Engineer: The target is large ribosomal subunit protein bL12 from Cytophaga hutchinsonii.

Target sequence: MADLKAFAEQLVNLTVKEVNELASILKDEYGIEPAAAAVVVSGGGDAAAAVEEKTAFDVILKSAGASKLAVVKLVKDLTGLGLKEAKDLVDGAPKPVKEGASKDEAEAIKKQLEEAGAEVEIK

Starting minibinder: SGRRARWERVARAALNGAYSRREVDRRFWQLMKDMFEEDEDEDEEELEEDFDYLLRLFRRVRRAQ

Structure prediction before any mutation:
Amino acid sequence: MADLKAFAEQLVNLTVKEVNELASILKDEYGIEPAAAAVVVSGGGDAAAAVEEKTAFDVILKSAGASKLAVVKLVKDLTGLGLKEAKDLVDGAPKPVKEGASKDEAEAIKKQLEEAGAEVEIK
Amino acid sequence: SGRRARWERVARAALNGAYSRREVDRRFWQLMKDMFEEDEDEDEEELEEDFDYLLRLFRRVRRAQ
Repeated sequence: MADLKAFAEQLVNLTVKEVNELASILKDEYGIEPAAAAVVVSGGGDAAAAVEEKTAFDVILKSAGASKLAVVKLVKDLTGLGLKEAKDLVDGAPKPVKEGASKDEAEAIKKQLEEAGAEVEIK
Repeated sequence: SGRRARWERVARAALNGAYSRREVDRRFWQLMKDMFEEDEDEDEEELEEDFDYLLRLFRRVRRAQ
């Protein structure tokens, strides 16, 4: 039983019922649960390494550039803020303009702001 | 209003070549900031209309440069 290869053979020879009982024992006695039902079932036993694909992006106005009035108009329209709040955001750059945007939305916002002359970063 | 007339004089001076591109940008930004100080009790809708007018003047001047 100290040999890992022999243990692996014993493990793969278990019936489904025996595997379920072992899982219950581990859970009940040692508090060991699968962190998620994210078991790769088709073709591979390898859990994908926790590949975090970023799904929410922040659009940061780094600088309004030379055309600050145009940037204020865009910020007001994009955020729904009042005019004074939009002006204060632009005046106080760098500041976030949008948080939690999708990739496509963040890129569209960045493009619009850059067309007005702003310097923008997506994080 | 007198504020818009002042803005029009700045825009005309810029169109006549009185200001560099950087000076145009600075002056129009200052005009916008002054708008908030001059009319603290101004209705939000009036403020937005004045801002839109100022922005149109700025774009006209920048296009000419």

Analyst: All structures here are computed, and the binding effects are predictions drawn from them, not measurements.

Engineer: Binder Asp25 touches target Ala66, Phe36 covers target Leu83, Lys84 and Lys87, and Phe58 meets target Ser67 and Leu69. Any binding benefit from Asp25Leu/Phe36Asp/Phe58Thr?

Analyst: None. It's a large predicted liability, with no reliable bound structure. Trading aromatic rings for small polar groups probably uncovers the target's leucines.

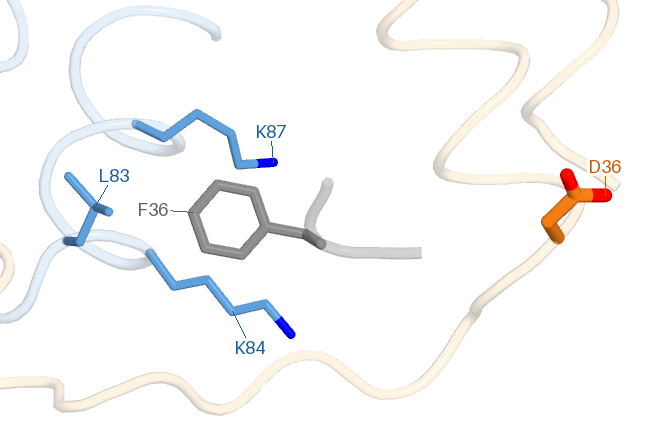
Phe36Asp overlaid on the template's pose near target Leu83, Lys84 and Lys87, with the old side chain gray, the new orange and target residues blue. These views use one predicted model apiece and draw its polar contacts as dashes; the text follows the consensus of the predictions, so the two can differ.

Engineer: Evaluate Asp25Tyr/Leu47Tyr/Glu48Gln/Phe58His against the template, our best design so far. Binder Leu47 grazes target Leu83, and Glu48 forms a salt bridge with target Lys76.

Analyst: It probably underperforms by far, and cannot be placed with confidence. Glutamine lacks the bridging charge and histidine is more polar than phenylalanine, so either may contribute.

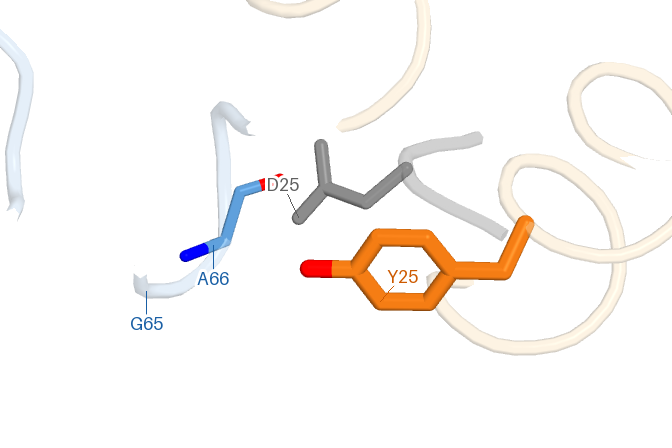
Asp25Tyr overlaid on the template's pose near target Gly65 and Ala66.

Engineer: Binder Leu55 rests against target Leu69, Ala70 and Lys73. How does binding shift, if at all, with Leu47Phe/Leu55Phe/Phe58Tyr?

Analyst: It hardly shifts in the prediction, so the template stays. Binder Phe47 now leans on target Leu83, but Phe55 loses target Ala70, Tyr58 loses target Ser67, and the salt bridge to target Lys73 goes. Gains and losses may cancel.

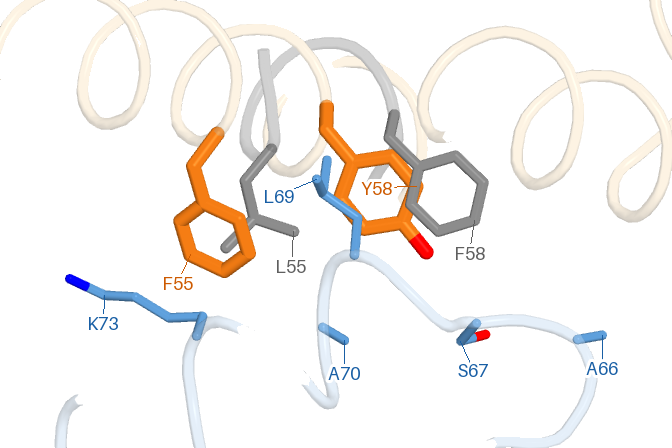
Leu55Phe/Phe58Tyr beside target Ser67, Leu69, Ala70 and Lys73.

Engineer: Binder Leu54, like Phe58, contacts target Leu69. Would Phe36Ala/Leu54Asn/Phe58Leu strengthen the grip?

Analyst: No, it greatly weakens the predicted grip. Binder Leu58 still reaches target Leu69, but Asn54 only brushes it, and Ala36 loses target Leu83. Less hydrophobic cover over both leucines is the likely cost.

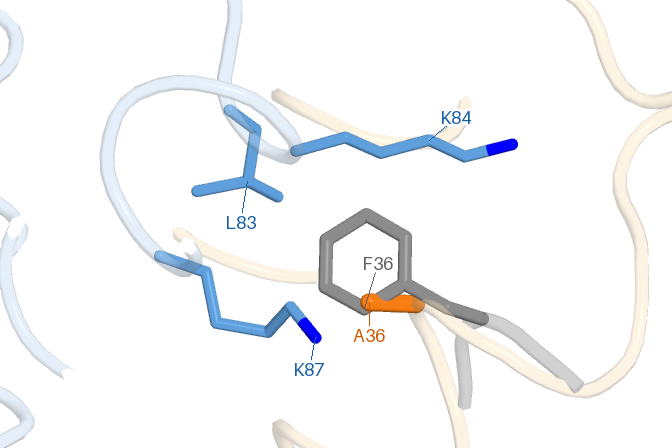
Phe36Ala beside target Leu83, Lys84 and Lys87.

Engineer: Binder Phe28 also sits against target Leu69. Any benefit from Phe28Leu/Leu54Asp?

Analyst: None. Predicted binding is far worse, and no dependable complex emerges. Shrinking one neighbour of that leucine and charging another probably spoils its nonpolar surroundings.

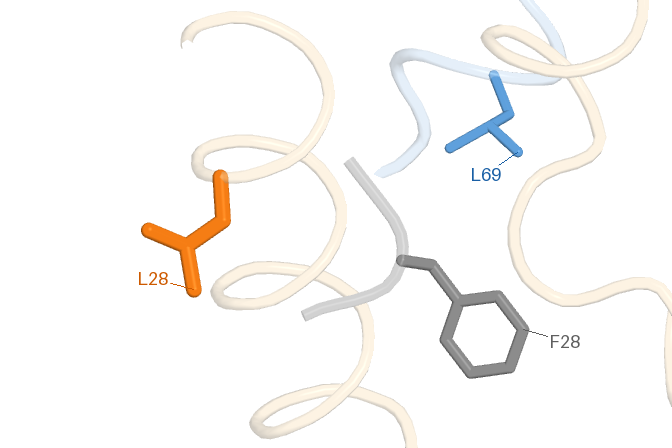
Phe28Leu overlaid on the template's pose near target Leu69.

Engineer: Binder Trp29 spans target Lys68, Leu69, Val72, Lys87 and Asp91. Binder Glu44 hydrogen-bonds to target Leu83's backbone, and Phe51 touches target Leu69, Val72, Lys73 and Leu83. Evaluate Trp29Phe/Glu44Thr/Phe51Trp/Phe58Gln.

Analyst: It probably falls far below the template. Its placement is uncertain, and although reshaping the central aromatics could disrupt the fit, no single edit can be blamed.

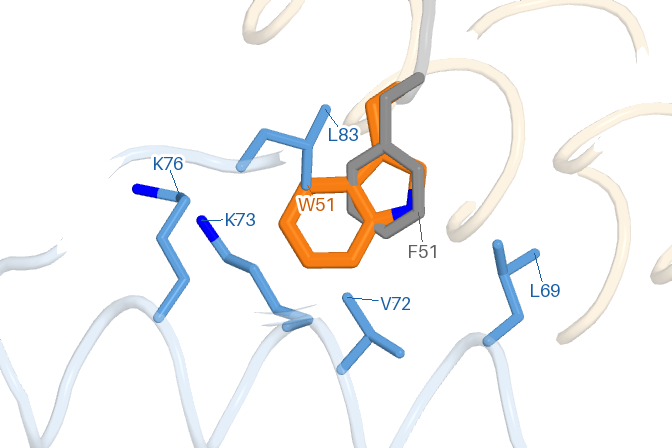
Phe51Trp beside target Leu69, Val72, Lys73, Lys76 and Leu83.

Engineer: Next to Phe51, binder Asp52 forms a salt bridge with target Lys73. How does binding shift with Phe51Ala/Asp52Ala?

Analyst: Predicted binding stays about level, and the template is unchanged. Binder Ala51 keeps only target Leu83 and the bridge disappears. Perhaps in compensation, binder Asp25 hydrogen-bonds to target Ser67 and Trp29 reaches target Val90.

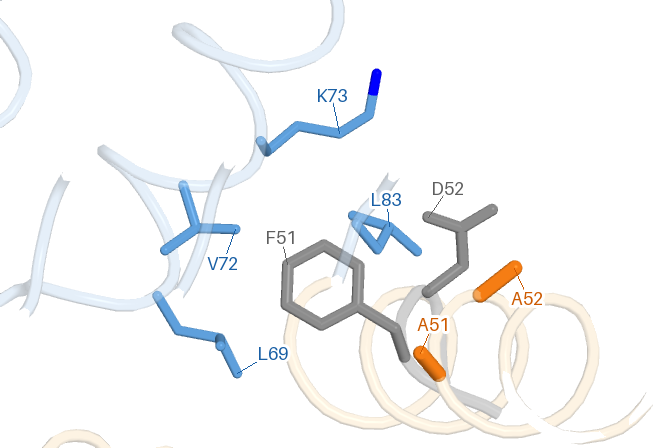
Phe51Ala/Asp52Ala beside target Leu69, Val72, Lys73 and Leu83.

Engineer: Binder Arg62 skims target Ala66 and Ser67. Would Phe36Val/Phe51Trp/Arg62Ile tighten the grip?

Analyst: No, modelled binding stays roughly where it is, so these edits aren't kept. Binder Trp51 adds target Lys76, Val36 loses target Lys87, and Ile62 makes no lasting contact. The larger ring may offset losses elsewhere, including the bridge to target Lys73.

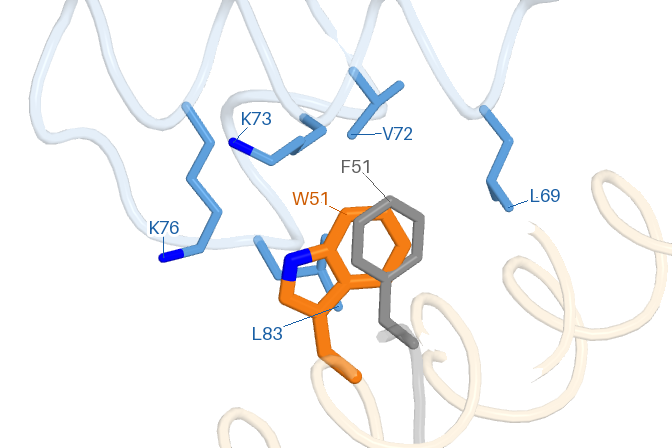
Phe51Trp beside target Leu69, Val72, Lys73, Lys76 and Leu83.

Engineer: Binder Met32 lies among target Leu69, Val72, Leu83 and Lys87. Any benefit from Met32Gln/Phe36Glu/Leu54Val?

Analyst: None. It's a severe predicted liability, without a trustworthy bound arrangement. Despite the nearby target lysines, this patch probably needs nonpolar packing more than an opposite charge.

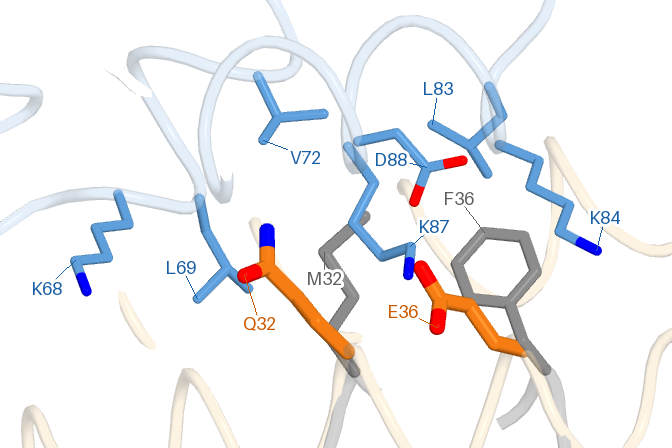
Met32Gln/Phe36Glu overlaid on the template's pose near target Leu69, Val72, Leu83, Lys84 and Lys87.

Engineer: Evaluate Met32Phe/Asp52Glu/Phe58Tyr, which alters that same methionine, the bridge to target Lys73 and the ring beside target Ser67.

Analyst: It probably outperforms the template, and replaces it. Binder Phe32 keeps methionine's partners, Glu52 both bridges to and lies along target Lys73, and Tyr58 hydrogen-bonds to target Ser67. Binder Trp29 gains target Val90, while Leu55 loses target Ala70. A rigid ring may fill the hydrophobic patch better, but the edits share the credit.

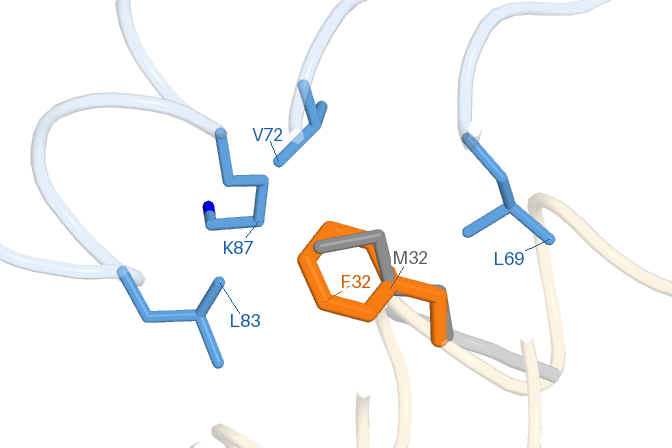
Met32Phe beside target Leu69, Val72, Leu83 and Lys87.

Engineer: Binder Lys33 grazes target Lys87 and Asp91, and Phe36 still covers target Leu83, Lys84 and Lys87. How does binding shift with Lys33Ser/Phe36Leu?

Analyst: It shifts upward in the prediction, making this mutant the template. Binder Leu36 holds target Leu83 and Lys87, Ser33 brushes that lysine, and binder Glu48 gains target Leu83. Leucine may fit more easily, or removing a positive charge may ease repulsion from target Lys87.

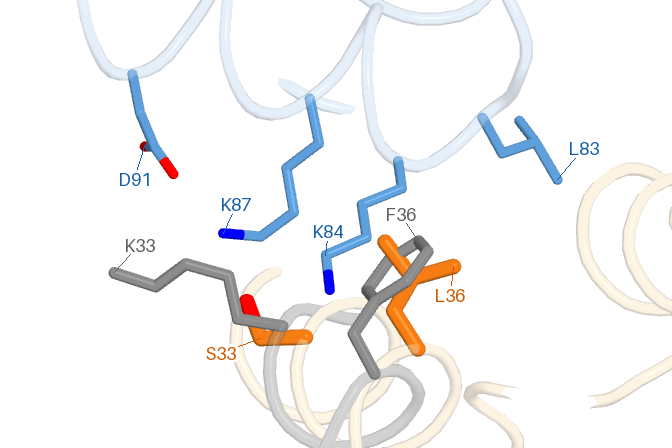
Lys33Ser/Phe36Leu beside target Leu83, Lys84, Lys87 and Asp91.

Engineer: Binder Glu40 and Leu47 lightly touch target Lys84 and Leu83, respectively. Any benefit from Glu40Asp/Leu47Asp/Glu52Asp/Tyr58Phe?

Analyst: None. It's a major predicted liability. Binder Asp40 loses contact, Asp52 keeps only its bridge, and the hydrogen bonds to target Ser67 and Leu83 vanish. Binder Asp47 also puts a charge near target Leu83, which may compound those losses.

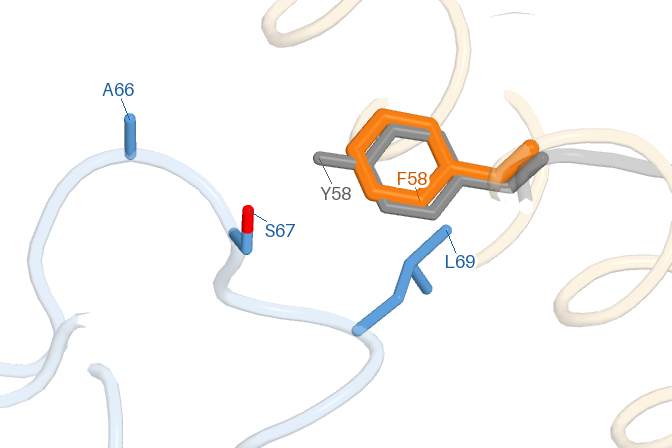
Tyr58Phe beside target Ala66, Ser67 and Leu69.

Engineer: Binder Glu37 and Glu46 have no consistent target partners. Evaluate Glu37Asp/Glu46Ala.

Analyst: It probably matches the template, which stays. Neither replacement engages the target, likely explaining the indifference.

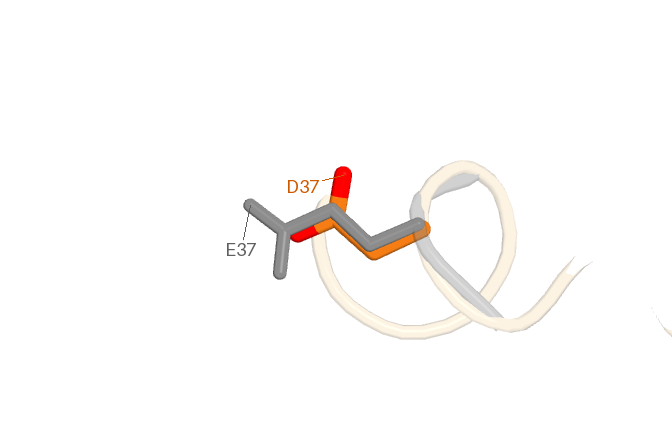
Glu37Asp, with no target residue close enough to draw.

Engineer: Binder Phe32 and Leu36 share target Leu83 and Lys87, Ser33 skims the latter, and binder Asp43 has no stable partner. How does binding shift with Phe32Leu/Ser33Lys/Leu36Val/Asp43Gly?

Analyst: It's predicted to shift downward. Binder Lys33 now rests on target Lys87, but Leu32 and Val36 both lose that residue, and Leu32 also loses target Val72. The smaller side chains probably underfill the patch.

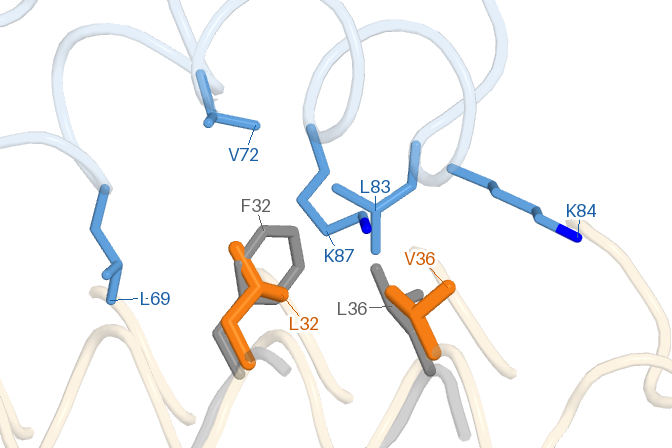
Phe32Leu/Leu36Val beside target Leu69, Val72, Leu83, Lys84 and Lys87.

Engineer: Would Asn16Arg/Asp39Gly/Glu46Ala/Glu49Arg strengthen the grip? None of these binder positions steadily touches the target.

Analyst: Yes, it strengthens predicted binding and becomes the template. The new residues don't engage the target either, so contacts don't explain the gain. Altered charge or conformation in the binder's acidic stretch is one possibility.

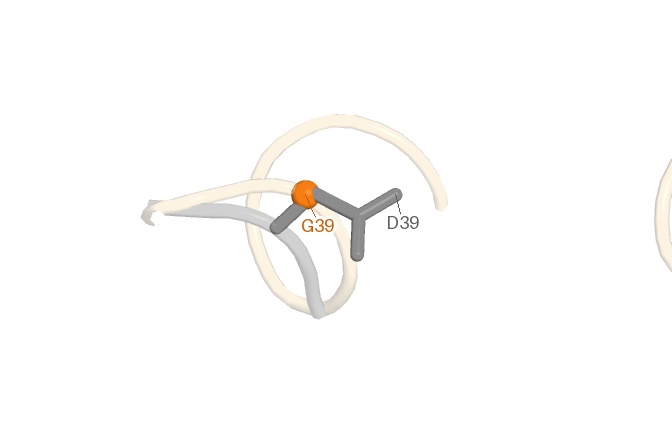
Asp39Gly, with no target residue close enough to draw.

Engineer: Binder Phe28 and Phe51 both meet target Leu69, while Met35 grazes target Leu83. Any benefit from Phe28Met/Met35Tyr/Phe51Trp?

Analyst: None. It's a large predicted liability. Binder Trp51 and Leu54 lose target Leu69, Met28 scarcely reaches it, and Tyr35 has no stable partner. The bridge to target Lys73 also breaks. Loosened packing around target Leu69 is a plausible cause.

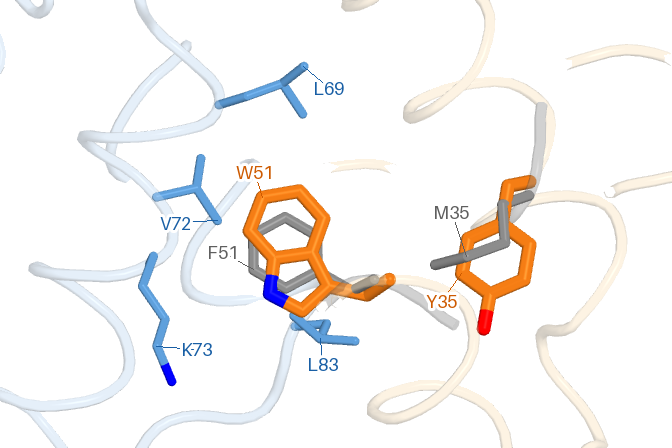
Met35Tyr/Phe51Trp beside target Leu69, Val72, Lys73 and Leu83.

Engineer: Binder Phe32 spans target Leu69, Val72, Leu83 and Lys87, and Leu55 meets target Leu69 and Lys73. Evaluate Phe32Gln/Leu36Tyr/Leu55Thr.

Analyst: It probably underperforms the template badly. Binder Thr55 keeps its partners and Tyr36 adds a hydrogen bond to target Leu83's backbone, but Gln32 retains only target Lys87. The new bond apparently cannot repay the lost hydrophobic contact.

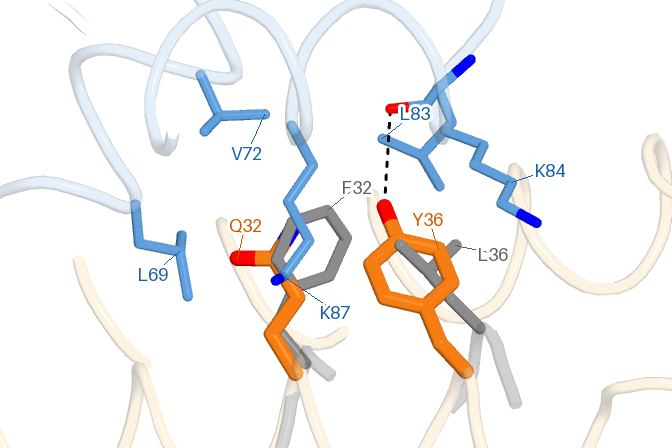
Phe32Gln/Leu36Tyr beside target Leu69, Val72, Leu83, Lys84 and Lys87.

Engineer: Binder Phe32 and Phe51 share target Leu69, Val72 and Leu83. How does binding shift with Phe32Val/Phe51Trp?

Analyst: Sharply downward, by prediction. Binder Val32 loses target Val72 and Leu83, and Trp51 loses target Leu69, although hydrogen bonds form to target Asp91 and Lys87. Binder Trp51 is tolerated in an earlier mutant with Met32, so the small valine, or the combination, may be responsible.

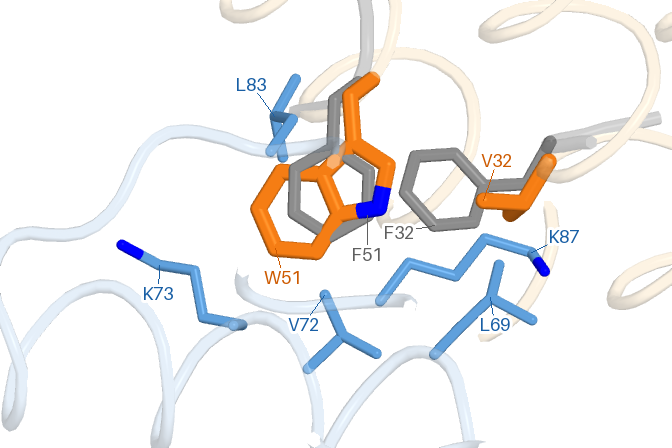
Phe32Val/Phe51Trp beside target Leu69, Val72, Lys73, Leu83 and Lys87.

Engineer: Binder Trp29 now touches target Lys68, Leu69, Val72, Lys87 and Val90, and Glu44 still bonds to target Leu83's backbone. Would Trp29Met/Phe32Met/Glu44Trp strengthen the grip?

Analyst: No, the expected grip is far weaker, with no convincing placement. The starting binder accommodates Met32, so suspicion falls more on losing the broad tryptophan ring or the backbone bond.

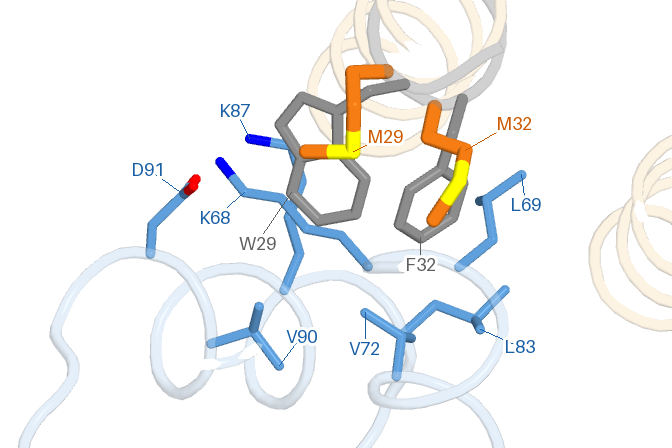
Trp29Met/Phe32Met overlaid on the template's pose near target Lys68, Leu69, Val72, Leu83, Lys87 and Val90.

Engineer: Which design comes out best overall?

Analyst: The one combining Met32Phe/Asp52Glu/Phe58Tyr, Lys33Ser/Phe36Leu and Asn16Arg/Asp39Gly/Glu46Ala/Glu49Arg. It is predicted to bind far better than the start, with a confidently modelled interface.

Final sequence: SGRRARWERVARAALRGAYSRREVDRRFWQLFSDMLEEGEDEDEEALERDFEYLLRLYRRVRRAQ

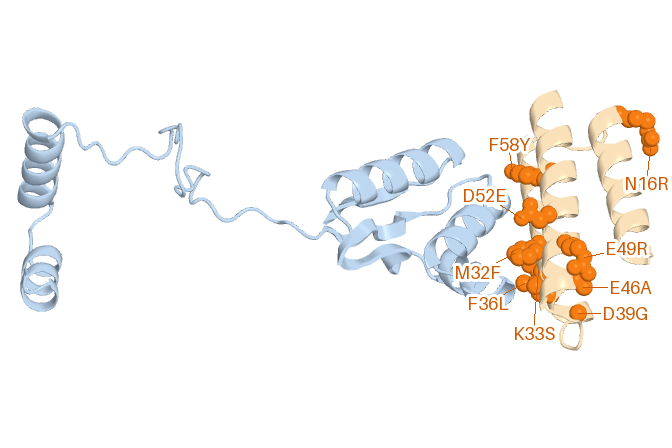
The final complex, with the target pale blue, the binder pale orange and side chains that differ from the start as orange spheres.

Engineer: What does this target want from a binder?

Analyst: The predictions favor hydrophobic cover over target Leu69, Val72 and Leu83. The binder's second helix supplies aromatics at 28, 29 and 32 and leucine at 36. Its third adds Leu54, Leu55 and Phe51, though position 51 can vary in some combinations.

Around that core, they favor binder Glu48 and Glu52 pairing with target Lys76 and Lys73, binder Glu44 bonding to target Leu83's backbone, and binder Tyr58 and Arg62 bonding to target Ser67.

They disfavor small or polar side chains at binder position 32, acidic ones at 36, 47 or 54, and giving up core packing for extra hydrogen bonds. Because every mutant combines edits, these preferences for individual positions remain inferences.